# Nanobody variants against a DUF3717 domain-containing protein

The target is a DUF3717 domain-containing protein from Burkholderiaceae.

Target sequence: MNTGTILSIDQLERAINIWRARQPSVEGDPILCREARVLAEPYALMILSRETQIDAAHLSDTQRAAFDGAFSR

Starting nanobody, numbered sequentially along the chain: EVQVVESGGGLVQPGGSLRLSCAASGFSSGFSNVSLGWYRQAPGNQHERVAIILDTGRTYYPDSVKGRFTISRDNAKNTGYLQMNSLKSEDTAVYYCAAISIAELGPSYWGQGTQVTVSS

Modelled complex:
Amino acid sequence: MNTGTILSIDQLERAINIWRARQPSVEGDPILCREARVLAEPYALMILSRETQIDAAHLSDTQRAAFDGAFSR
Amino acid sequence: EVQVVESGGGLVQPGGSLRLSCAASGFSSGFSNVSLGWYRQAPGNQHERVAIILDTGRTYYPDSVKGRFTISRDNAKNTGYLQMNSLKSEDTAVYYCAAISIAELGPSYWGQGTQVTVSS
Repeated sequence: MNTGTILSIDQLERAINIWRARQPSVEGDPILCREARVLAEPYALMILSRETQIDAAHLSDTQRAAFDGAFSR
Repeated sequence: EVQVVESGGGLVQPGGSLRLSCAASGFSSGFSNVSLGWYRQAPGNQHERVAIILDTGRTYYPDSVKGRFTISRDNAKNTGYLQMNSLKSEDTAVYYCAAISIAELGPSYWGQGTQVTVSS
């Protein structure tokens, strides 16, 4: 059985929001922390492409680490 | 406060060129964190994506426009551009710019659209 990883836009949004909660912005400046920023790129691409899924194999190692890190803490 | 405004549409003959502009202002984190997409809609059709430029500068095009359209950005002017060359009658549509800030992750913002008509 192959559990190849397809990520949904909702999973990306959830991961980004977990990181935002860990490092809230200052003085109404919504600057994302590093992990949220690296995940925001595939998220923006999905929004602009009107796609609801991506193949996790297309994520960089840094993006994958940020995604996994949101759910291990 | 966020505003997205397209301009540069018009009537052009087949084989001609147009350059569309997308002015995106009001993002509190600044335009350098904004990714842009260009879409078009002809009567009776759904929106078709024609170009994306990410905040990193990475670009994406469907095969229907690849080699003819070029998306670019000028962060100093808070503006993205769509250079359309070798225009065909099939390119006739209303062109929309959409913007999303990766720093805010709010909703995408869409402009009002600009008409491009390619007709001999």

All structures and binding outcomes here are computed predictions, not measurements.

## CDR1 and CDR2 around target E41 and L48

Introduced into the starting nanobody, L36M/R58Y produces a predicted loss in binding. Originally, R58 in CDR2 forms a salt bridge with target E41, while L36 in CDR1 only grazes target L48. Losing the charge pair is a plausible cost, but the variant has no reliable pose and neither mutation is tested alone.

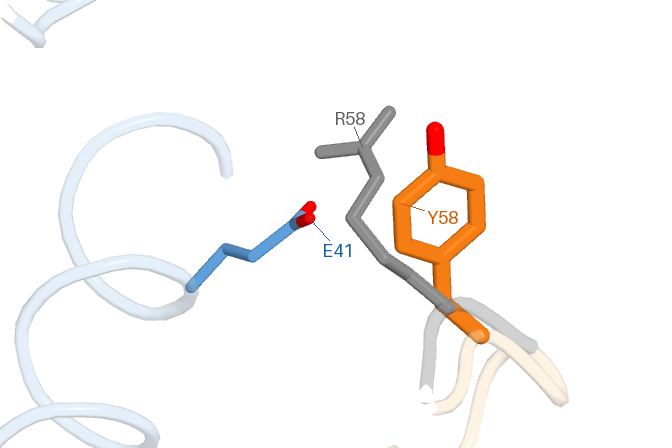
R58Y beside target E41, with the old side chain gray, the new one orange and target residues blue. The close-ups each come from a single predicted structure, whose polar contacts are dashed; only those that persist from model to model count as bonds in the text.

Carrying S35G/L54D, the binder is predicted to bind worse than the starting sequence, still the current lead. Binder L54 rests against target E41, and S35 lightly touches target A44 and L48. The new contacts are uncertain, though aspartate would put a negative charge near that glutamate, and glycine may loosen CDR1.

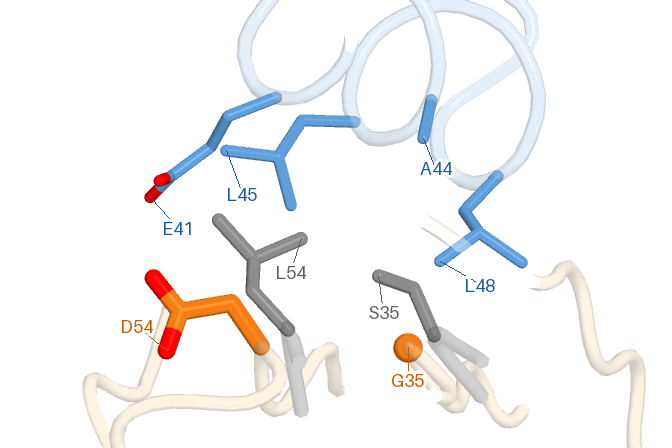
L54D and S35G with target E41, A44, L45 and L48.

## CDR3 and the neighboring loops

A103P/E104D likely makes a poorer binder than the current lead. Both CDR3 positions are peripheral, with A103 brushing target I31 and L32 and E104 brushing target R20. These faint contacts do not explain the loss, and the variant cannot be placed with confidence.

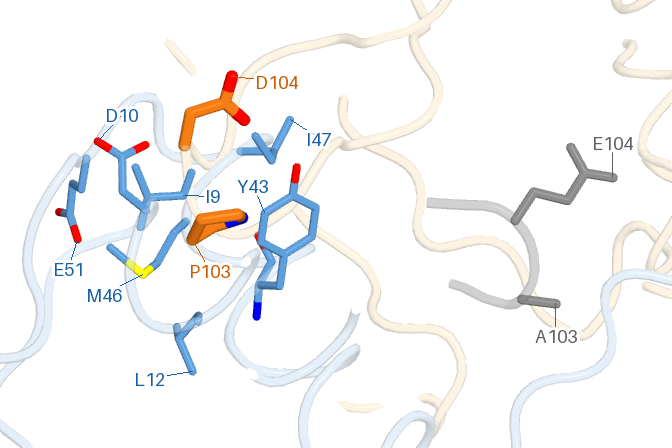
A103P and E104D, laid onto the earlier pose, with target residues including Y43, M46 and I47.

With N33L/I100H, binding is expected to increase, and this design becomes the current lead. Binder H100 keeps the isoleucine's packing against target Y43, I47 and L48 and adds target A44. Nearby, the backbone of binder G106 gains a hydrogen bond to target Y43. In CDR1, N33 skims target I31 and R37, whereas L33 has no steady partner. The contacts suggest that the flat histidine ring seats CDR3 better, but the two mutations are not separated.

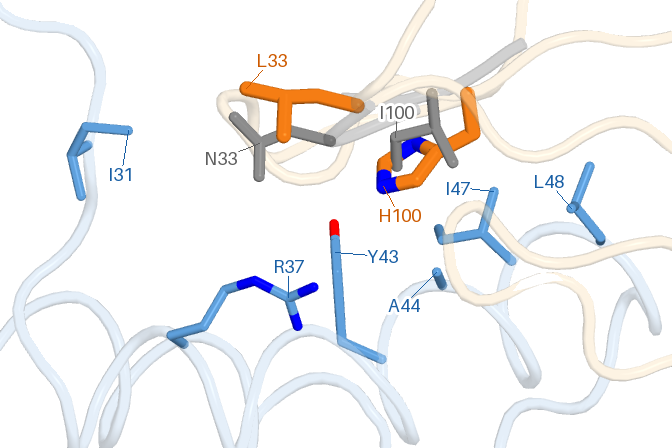
I100H and N33L with target I31, R37, Y43, A44, I47 and L48.

The sequence containing E104D/G106H is predicted to bind far more loosely. In the current lead, E104 has only marginal contact with target Y43, to which the G106 backbone is hydrogen-bonded. Glycine allows close approaches and unusual backbone angles, so histidine may disrupt this arrangement, although no dependable pose shows it.

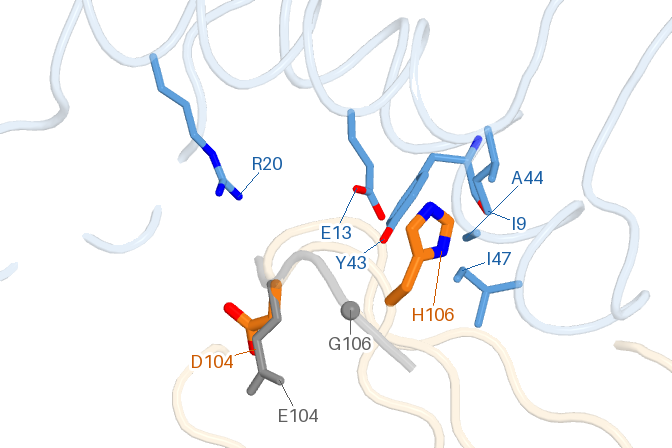
G106H and E104D, laid onto the earlier pose, with target residues including E13, R20 and Y43.

The I102W/E104Y variant is modelled as a much weaker binder than the current lead. Binder I102 sits lightly among target L32, R37, A40 and A44, and E104 grazes target Y43. The large aromatic replacements may not fit along this loop, but their contacts remain unresolved.

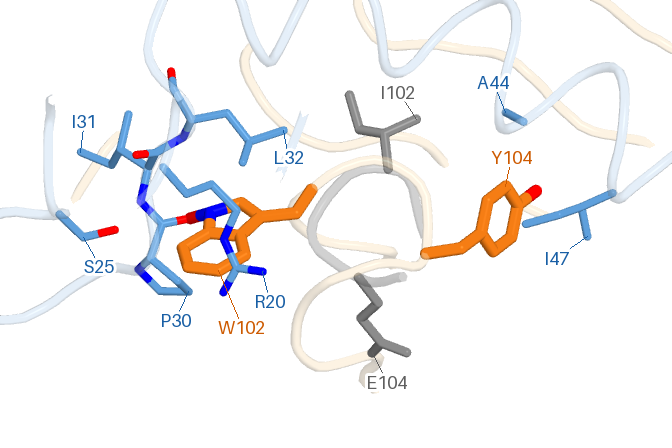
I102W and E104Y with target residues including R20, L32 and A44.

Introduced into the current lead, L54K/E104Y produces a large predicted loss in binding. Lysine could in principle pair with target E41, which binder L54 lies against, yet no convincing complex emerges. E104Y again replaces a residue at the fringe of target Y43. It is shared with the previous design, making it suspect without isolating its effect.

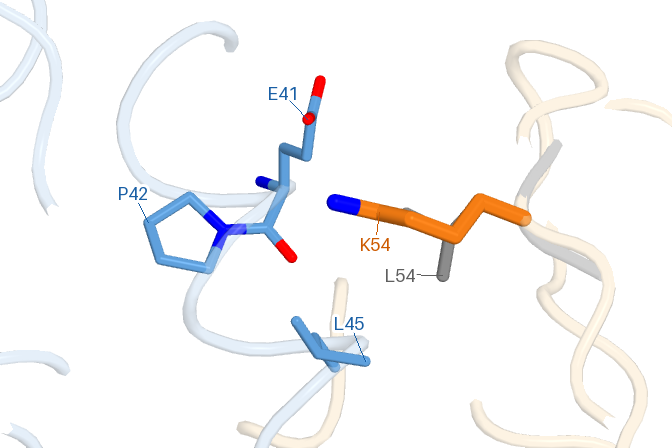
L54K, laid onto the earlier pose, with target E41, P42 and L45.

## The end of CDR1 and the interface rim

Carrying G37Y/A103D, the binder is predicted to bind far worse than the current lead. Beforehand, binder G37 just reaches target L48, and the A103 backbone hydrogen-bonds to target R20. Tyrosine may crowd the leucine, outweighing any attraction between the new aspartate and the arginine, but the variant's placement is uncertain.

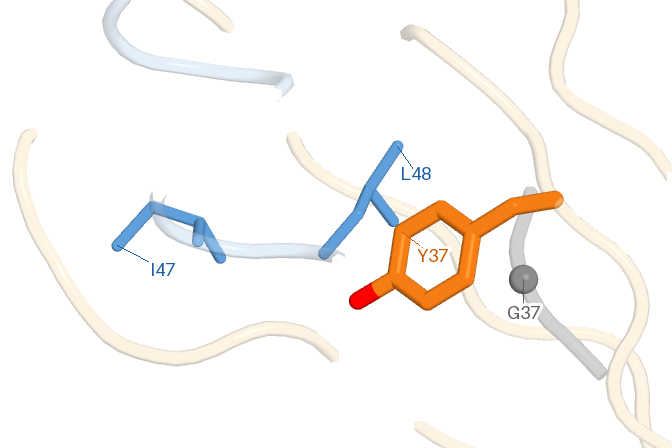
G37Y with target I47 and L48.

S35N/G37S likely makes a much poorer binder than the current lead. Both original residues are small and lie at the edge of target L48, with S35 also near target A44. No reliable pose results. One reading is that larger polar groups are unwelcome against this nonpolar patch.

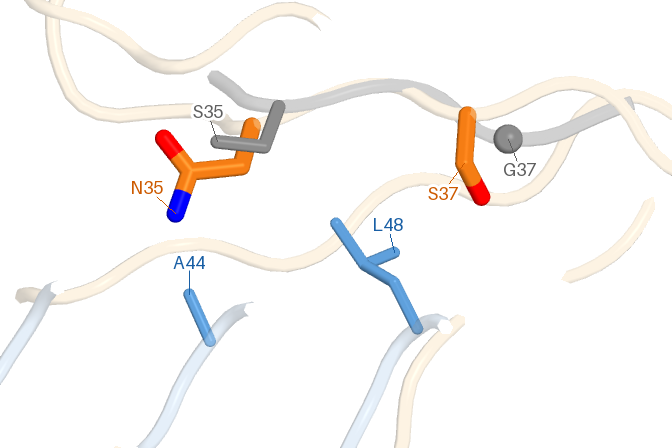
S35N and G37S with target A44 and L48.

With Y60H/A103L, binding is expected to stay about level with the current lead. In CDR2, H60 covers target L45 as the tyrosine does. Binder L103 retains the backbone hydrogen bond to target R20 and adds packing against target L32. The extra contact brings the pair no net advantage, and neither mutation is kept.

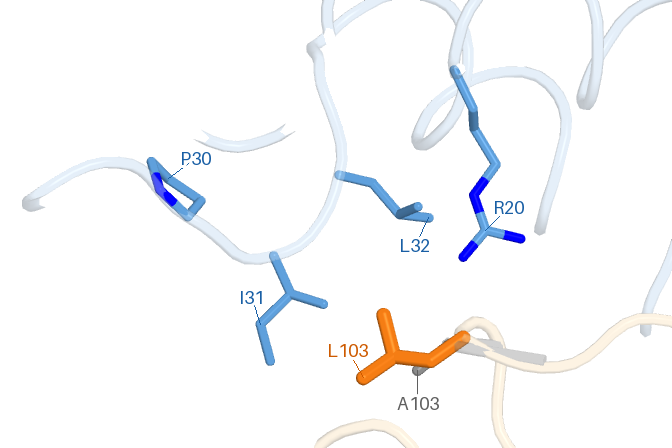
A103L with target R20, P30, I31 and L32.

The sequence containing G37D alone is predicted to bind more loosely. Aspartate presses against target L48, which glycine scarcely touches. The closer contact probably costs more than it returns, because a carboxylate gives up water without finding a polar partner in the leucine side chain. Together with the tyrosine and serine designs, this suggests that the space is best left open.

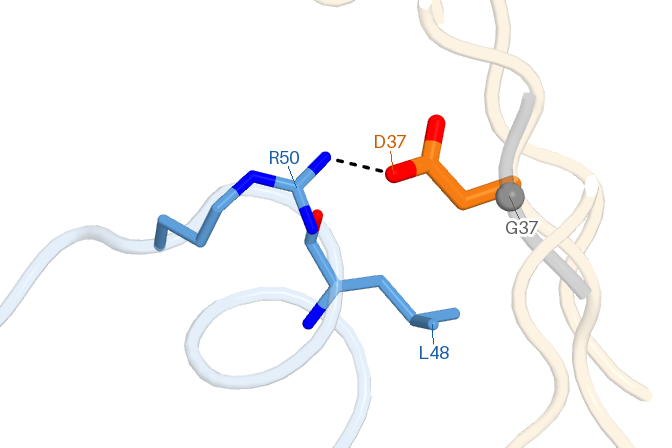
G37D with target L48 and R50.

## Around target E13 and I16

The L105E variant is modelled as a weaker binder than the current lead. In CDR3, L105 lies against target E13, I16 and Y43. Glutamate gains a hydrogen bond to target N17, but gives up target I16 and Y43 and puts its charge close to target E13. Elsewhere, binder L33 and A103 gain packing against target I31, while binder H47 loses target R50. Charge repulsion and lost nonpolar packing probably outweigh the additions.

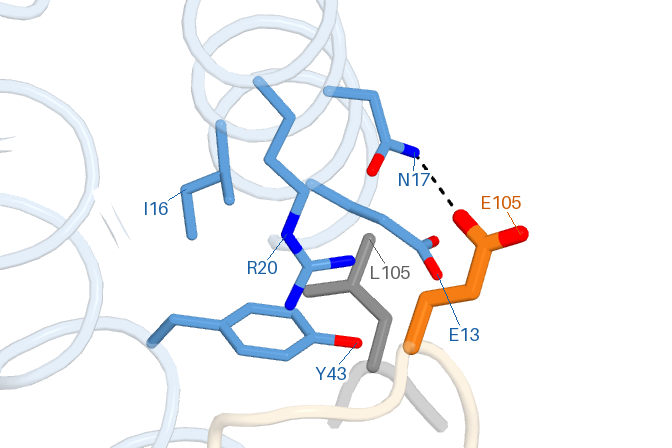
L105E with target E13, I16, N17, R20 and Y43.

## Along the target helix from R37 to L48

Introduced into the current lead, D55F produces a predicted gain in binding and is carried forward. In CDR2, D55 forms a salt bridge with target R37, whereas F55 lies across target A40, E41 and A44. Neighboring binder T56 now packs against target E41 and hydrogen-bonds to it, although binder H47 loses its packing with target R50, and binder H100 with target L48. The small alanines plausibly offer a flat shelf for the ring, worth more here than the salt bridge.

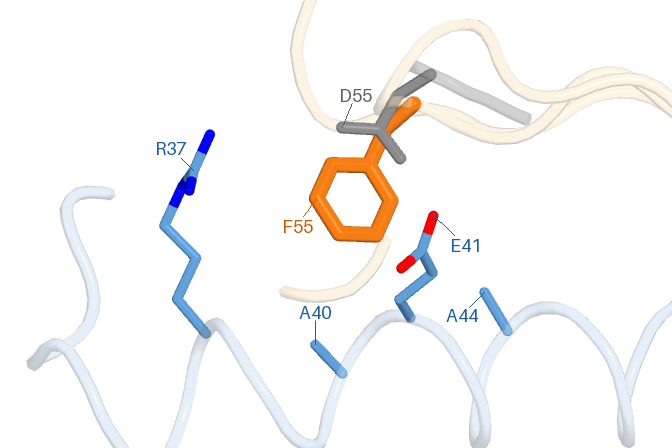
D55F with target R37, A40, E41 and A44.

Carrying Y60L/A98L, the binder is predicted to bind much like the current lead, which stays unchanged. Binder L60 maintains contact with target L45. In CDR3, L98 packs against target L48, which alanine only brushes, and binder S35 also closes onto that leucine. Again, added contact does not bring a better overall prediction.

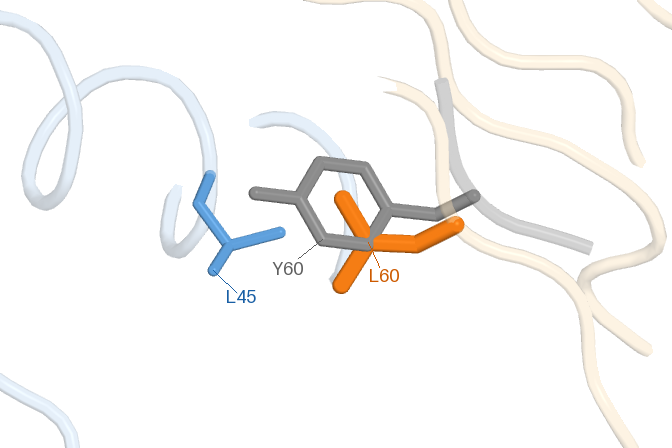
Y60L with target L45.

L33F/S108P likely makes a better binder than the current lead, and both mutations are kept. In CDR1, F33 reaches target I31, where L33 has no lasting contact. In CDR3, P108 turns the serine's glancing touch on target I47 and L48 into packing, and may also stiffen the loop. Both add nonpolar contact, so either or both could account for the gain.

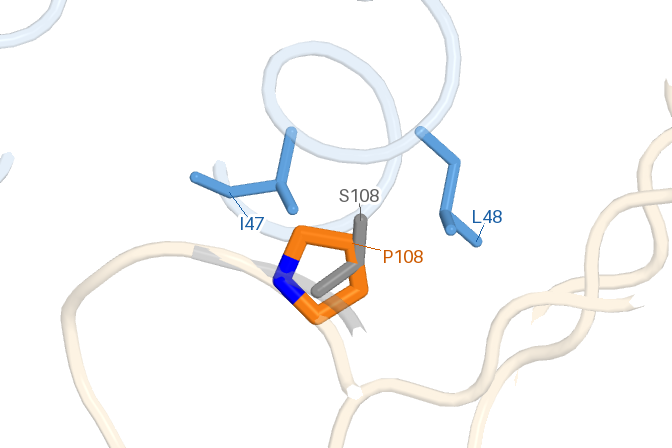
S108P with target I47 and L48.

With H100W, binding is expected to decrease relative to the current lead. Tryptophan contacts target Y43, A44 and I47, just as histidine does. However, binder L105 loses target E13 and I16, and the binder G106 backbone loses its hydrogen bond to target Y43. The larger ring appears to keep its own site while displacing the loop beyond it.

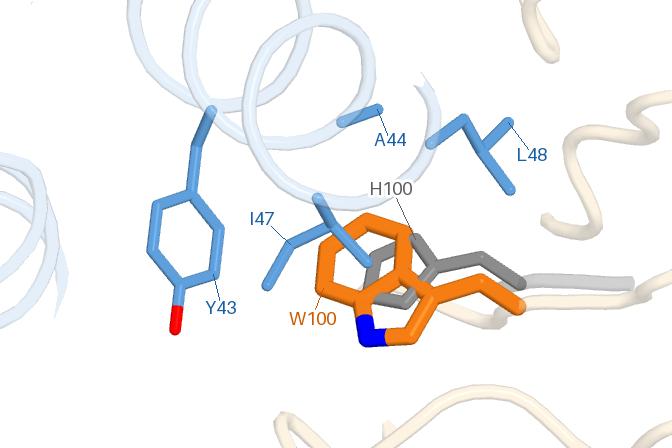
H100W with target Y43, A44, I47 and L48.

## The whole interface

The best design overall carries N33F/D55F/I100H/S108P relative to the start. It is predicted to bind far better than the starting nanobody, with moderate confidence in the modelled interface.

Final sequence: EVQVVESGGGLVQPGGSLRLSCAASGFSSGFSFVSLGWYRQAPGNQHERVAIILFTGRTYYPDSVKGRFTISRDNAKNTGYLQMNSLKSEDTAVYYCAAHSIAELGPPYWGQGTQVTVSS

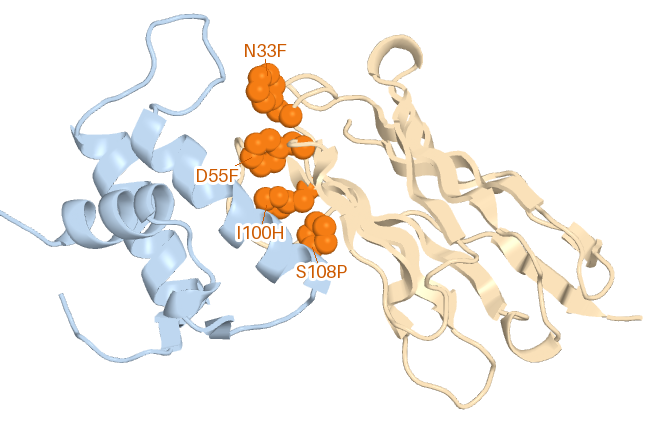
The final complex, with the target pale blue, the binder pale orange and side chains that differ from the start as orange spheres.

The predictions favor a binder that covers the target helix from A40 to S49 with mostly nonpolar side chains. In CDR2, I52, L54 and an aromatic F55 provide that cover, while T56 and R58 give target E41 polar partners. Binder position 60 appears more tolerant, contacting target L45 as tyrosine, histidine or leucine. Framework Y39 and R49 hydrogen-bond to the backbone of target L48 and S49, respectively.

In CDR3, the favored arrangement has a modest ring at H100, aliphatic side chains at I102 and L105, and G106 with its backbone bonded to target Y43. Binder F33 and P108, favored as a pair, extend the packing to target I31 and to target I47 and L48.

The predictions disfavor an acidic residue at binder position 37 or 105, and tryptophan at 100. Paired mutations also caution, less directly, against other side chains at binder position 37, bulky residues at 102 or 106, and replacing L54, R58 or E104. Added contacts look most useful when they match the target's local chemistry and leave CDR3 seated.